Biochemist: The target is an Hpt domain-containing protein from Burkholderiales.

Target sequence: MSVPSPTSPPTAQLDAEALARLRELDPKGENQLIDRVLRAFESSALRLLPQLEAARASGDRAGVRHVAHTLKSSSASIGALALSQHCAKVEGLIRENSSEDLQAPLSALVAELDAVRAAIRTMLEPR

Starting minibinder: MSIKEKIKEVLKEKANYDDELEEAVNIAMSPKMEYEKAKELVIIFAKISAPGGYVEEAVKEIEEIFEEFS

All structures and binding outcomes here are computed, and none has been tested by experiment.

What does the binder edit A24I do?

Structural biologist: Predicted affinity increases. Ala24, on binder helix 2, has no stable contact with the target, whereas the larger isoleucine reaches target Arg36. Binder Glu20 also gains a salt bridge to that arginine, so the added bulk may help position it. This mutant becomes the current lead.

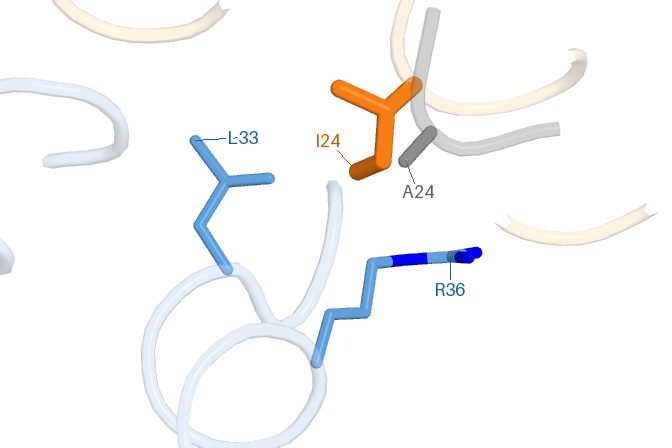
A24I near target Leu33 and Arg36, with the old side chain gray, the new one orange and target residues blue. In every panel, a dashed line is a polar contact in that particular model; the text follows the consensus of the predictions, so the two can differ.

Biochemist: How about I27S, on the same helix?

Structural biologist: It is strongly disfavored by the calculation. Binder Ile27 rests against target Asn31, and serine trades that for a hydrogen bond to target Arg36. The bond apparently cannot replace the lost packing, so isoleucine stays.

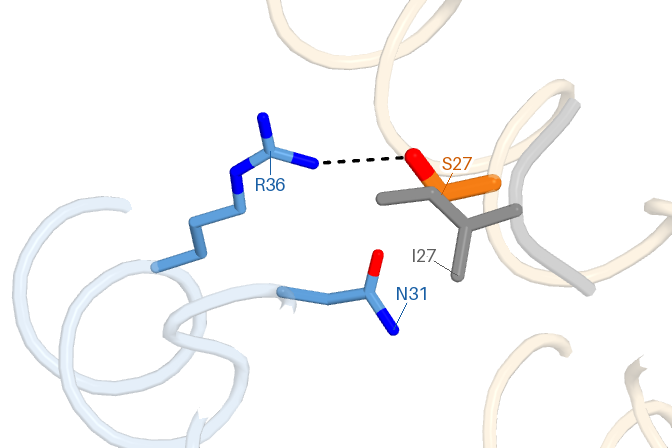
I27S with target Asn31 and Arg36.

Biochemist: And F45Y, on helix 3?

Structural biologist: That is predicted to boost binding, and it joins A24I in the current lead. Binder Phe45 lies against target Arg36, Val37 and Ala40. Tyrosine still covers the latter two and hydrogen-bonds to the backbone of Arg36 and Val37. Its hydroxyl probably anchors the ring, outweighing the loss of binder Ile24's contact with target Arg36.

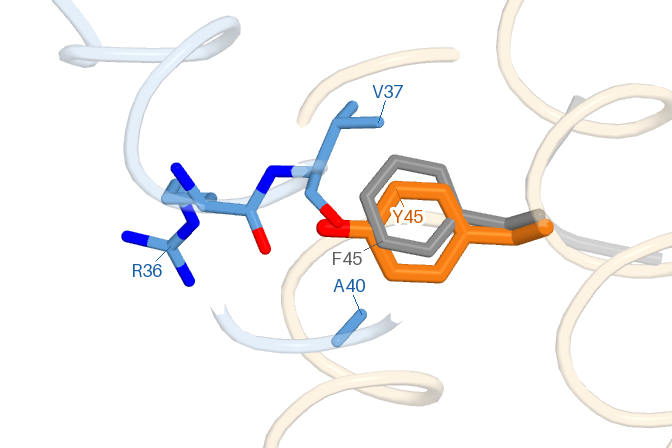
F45Y with target Arg36, Val37 and Ala40.

Biochemist: What happens with V55I, on helix 4?

Structural biologist: Predicted affinity is essentially unchanged. Binder Val55 only grazes target His69, Thr70 and Ser73. Isoleucine settles against His69 and Thr70, but a backbone hydrogen bond from binder Ala50 to target Thr70 disappears. The effects may cancel, and valine is kept.

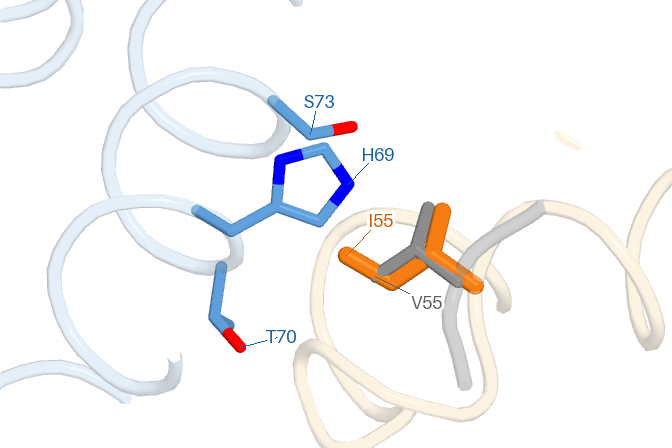
V55I with target His69, Thr70 and Ser73.

Biochemist: What about E20K, on helix 2?

Structural biologist: Predicted affinity decreases sharply. Binder Glu20 pairs with target Arg36, while lysine finds no lasting partner. Binder Ile24 regains its contact with the arginine, but losing the charge pair seems to matter much more.

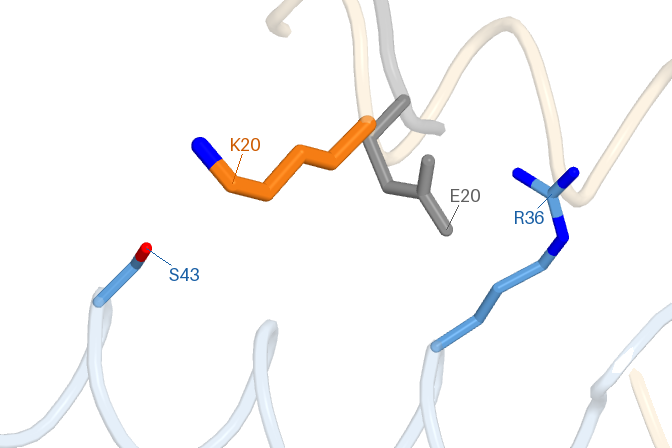
E20K with target Arg36 and Ser43.

Biochemist: How does E20N/A50V fare?

Structural biologist: The pair is predicted to be very damaging. Binder Asn20 replaces the salt bridge with a hydrogen bond to target Arg36's backbone, and in a binder loop, Val50 loses alanine's backbone bond to target Thr70. Some contacts form elsewhere, but others go, including binder Ile44's with target Val37. Neither edit can be blamed alone, and both are dropped.

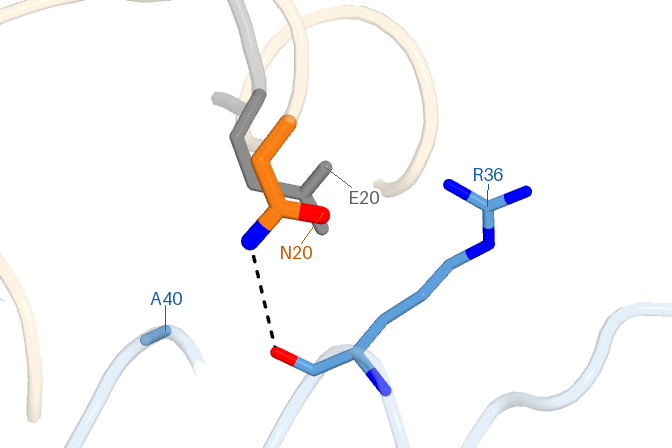
E20N with target Arg36 and Ala40.

Biochemist: And K47H, on helix 3?

Structural biologist: It is predicted to diminish binding. Binder Lys47 leans on target Ser73, whereas histidine only skims that serine, Ser74 and Ser77. Binder Ala50's bond to target Thr70 also goes. Lysine's long, flexible chain may fit this surface better.

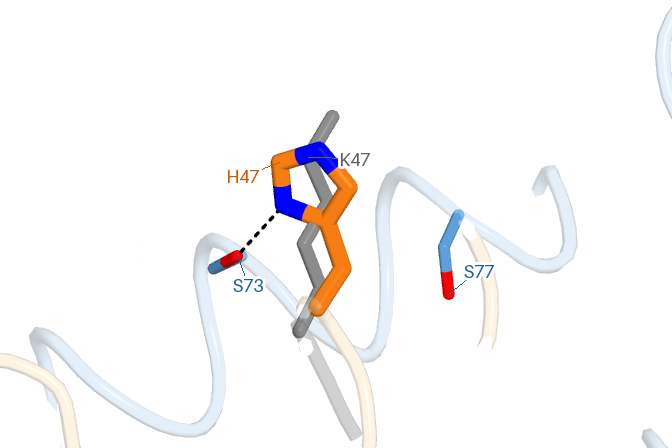
K47H with target Ser73 and Ser77.

Biochemist: What does I48Q do, next door?

Structural biologist: The calculation disfavors it. Glutamine keeps binder Ile48's contacts with target Ala40, Ser44 and Ser74, adding packing against Phe41 and a hydrogen bond to Val37's backbone. Those contacts don't explain the decline, though burying a polar amide may cost more than it returns.

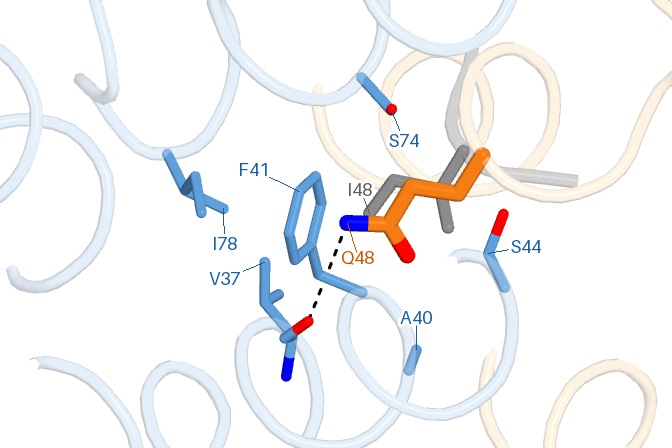
I48Q with target Val37, Ala40, Phe41, Ser44 and Ser74.

Biochemist: What is the result for E20Y?

Structural biologist: A large decrease in predicted affinity. Tyrosine lies against target Arg39, Ala40 and Ser43 but gives up the Arg36 salt bridge. Binder Tyr45 also loses its bonds to the target backbone, and binder Ile44 leaves target Val37. Aromatic packing looks a poor substitute for the charge.

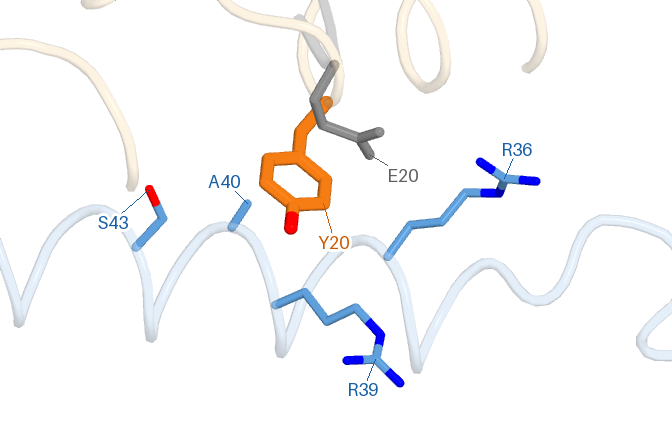
E20Y with target Arg36, Arg39, Ala40 and Ser43.

Biochemist: How about G52E, in the loop before helix 4?

Structural biologist: This edit is predicted to be damaging. Glutamate reaches target His66, but the backbone hydrogen bonds from binder positions 50 and 52 to target Thr70 are lost. Glycine may permit a loop shape that brings the backbone close.

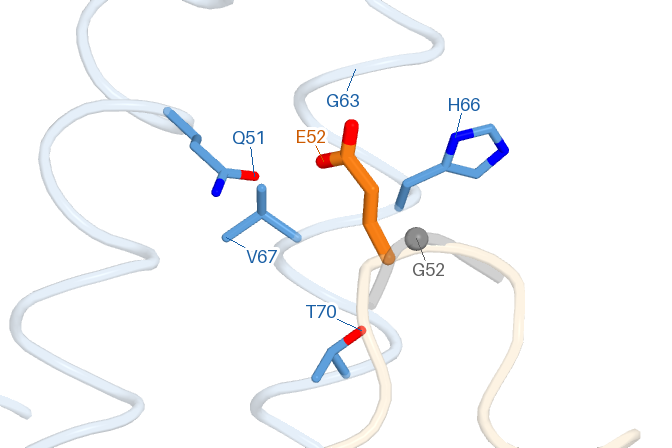
G52E with target His66, Val67 and Thr70.

Biochemist: And the mutant E20W/V55T?

Structural biologist: It is predicted to diminish binding greatly. Binder Trp20 meets target Arg39 instead of pairing with Arg36, binder Thr55 only brushes target Ser73, and binder Ile44 comes away from target Val37. The edits aren't separated, though the result matches the other mutants lacking Glu20. The current lead remains A24I/F45Y.

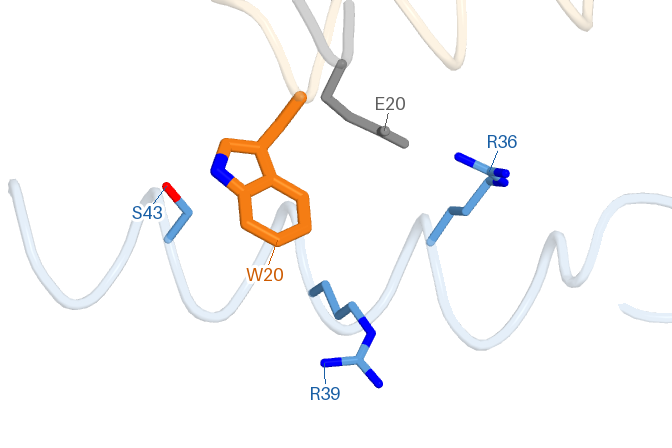
E20W with target Arg36, Arg39 and Ser43.

Biochemist: What comes of I3M/S49E?

Structural biologist: It is predicted to be advantageous, and both edits enter the current lead. Binder position 3, on helix 1, makes no persistent target contact before or after. Nor does Ser49 on helix 3, but glutamate there forms a salt bridge with target Arg47. Binder Ile24 returns to target Arg36, while binder Ala50 loses its bond to target Thr70. The new charge pair is a plausible cause, but neither edit is assessed alone.

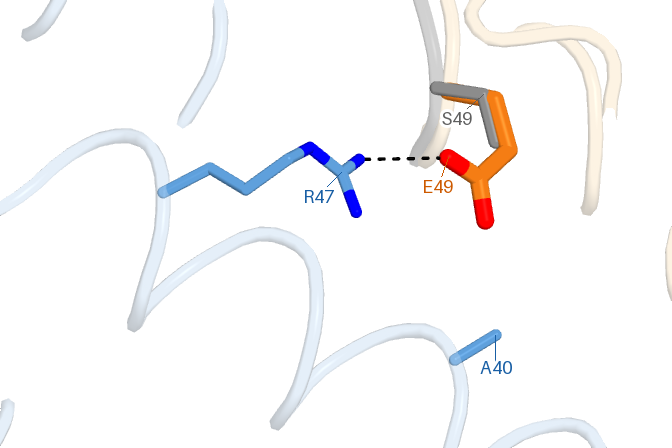
S49E with target Ala40 and Arg47.

Biochemist: What does I27Q do?

Structural biologist: Predicted affinity decreases. In the current lead, binder Ile27 touches target Asn31 and Leu33. Glutamine stays against Asn31 and hydrogen-bonds to it and to target Arg36, but loses the leucine. As with serine, polar bonds seem worth less here than nonpolar packing.

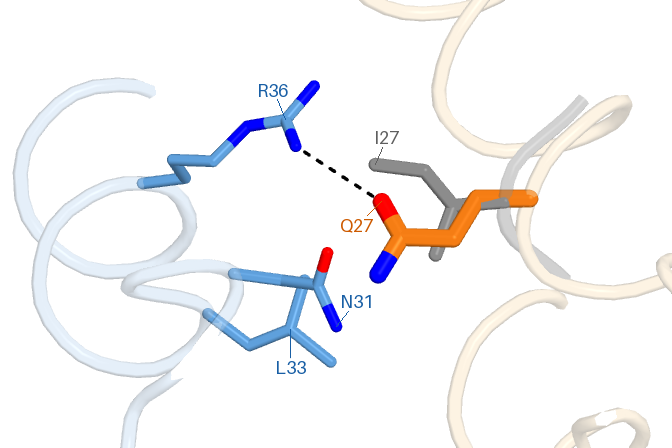
I27Q with target Asn31, Leu33 and Arg36.

Biochemist: And E40K, on helix 3?

Structural biologist: It is predicted to be tolerated, with no real gain, so binder Glu40 stays. Both side chains rest on target Leu25, although lysine brings a positive charge near target Arg21. The starting design's salt bridge to that arginine is already absent from the current lead, which may explain the indifference to charge.

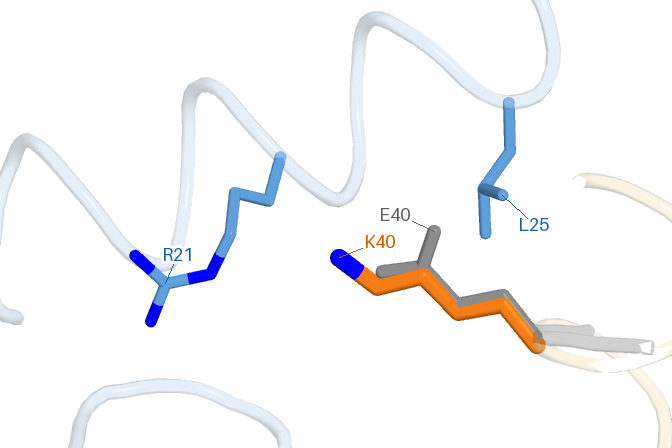
E40K with target Arg21 and Leu25.

Biochemist: How does M33V/K47S compare?

Structural biologist: The calculation heavily disfavors it. Binder Met33, in a loop, lightly touches target Leu25 and Leu33, and valine loses even that. Binder Ser47 sits against target Ser73, which lysine now only grazes. Elsewhere, binder Ile44 gains target Ser77, but binder Ile27 leaves target Leu33 and binder Glu56 loses its hydrogen bond to target His69. These indirect losses may be responsible, though each edit's share is unknown.

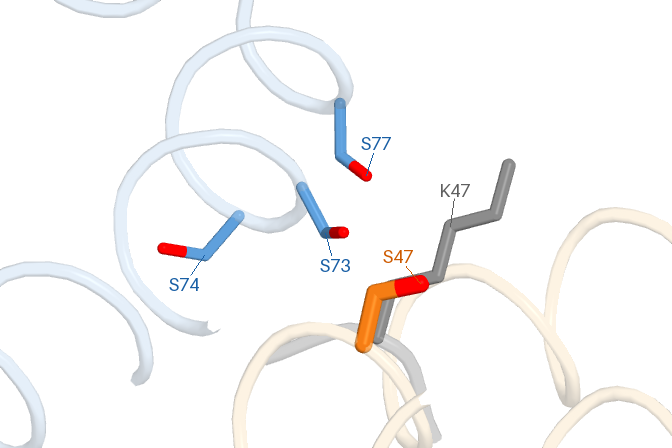
K47S with target Ser73, Ser74 and Ser77.

Biochemist: What about I44H, on helix 3?

Structural biologist: Predicted affinity decreases steeply. Binder Ile44 sits on target Val37, whereas histidine meets target Leu25 and the whole binder shifts. New contacts appear, including a salt bridge from binder Asp19 to target Arg47, but binder Glu20 and Ile24 both lose target Arg36. A polar ring probably fits this hydrophobic spot poorly.

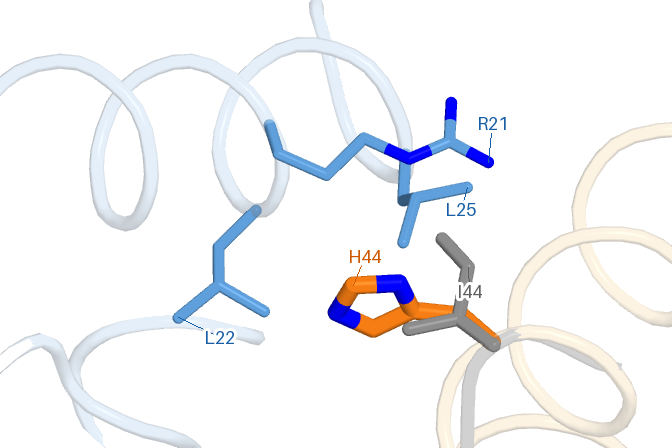
I44H with target Arg21, Leu22 and Leu25, the old binder overlaid on the new pose.

Biochemist: And the loop edit P51K?

Structural biologist: The calculation is about neutral, and the edit isn't kept. Binder Pro51 has only a glancing contact with target Thr70, and lysine has no steady partner. Binder Gly52 loses its bond to that threonine while binder Val55 moves against it. Binder Ile44 gains target Ser77 as binder Ile24 leaves target Arg36. These exchanges may balance out.

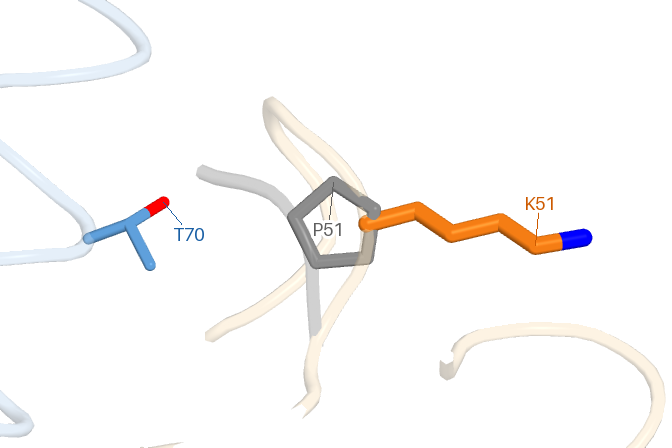
P51K with target Thr70.

Biochemist: Which design is best overall?

Structural biologist: The one carrying I3M/A24I/F45Y/S49E. Its predicted binding is far better than the starting design's, and its interface is modelled with confidence.

Final sequence: MSMKEKIKEVLKEKANYDDELEEIVNIAMSPKMEYEKAKELVIIYAKIEAPGGYVEEAVKEIEEIFEEFS

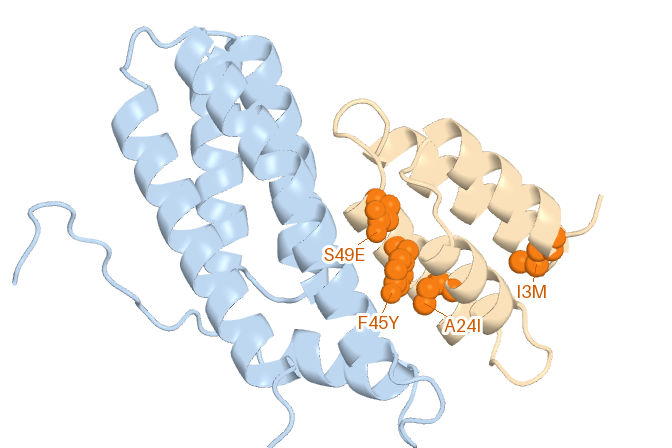
The final complex, with the target pale blue, the binder pale orange and side chains that differ from the start as orange spheres.

Biochemist: So what does this target want from a binder?

Structural biologist: The predictions favor a nonpolar center flanked by acidic side chains. Binder Ile44, Tyr45 and Ile48 cover target Val37 and Ala40, with the tyrosine also bonding to the target backbone. Binder Ile24 adds packing at target Arg36, and binder Ile27 at target Asn31 and Leu33. Binder Glu20 pairs with target Arg36, and every mutant replacing it fares much worse. Binder Glu49 pairs with target Arg47, though its own contribution is less certain.

They also favor keeping the binder's Gly52 against target Thr70 and its long Lys47 beside the target's serines. Binder positions 40, 51 and 55 tolerate the single edits tried. What they disfavor is removing the negative charge at binder position 20 or putting polar side chains at 27, 44 or 48, even when new hydrogen bonds result.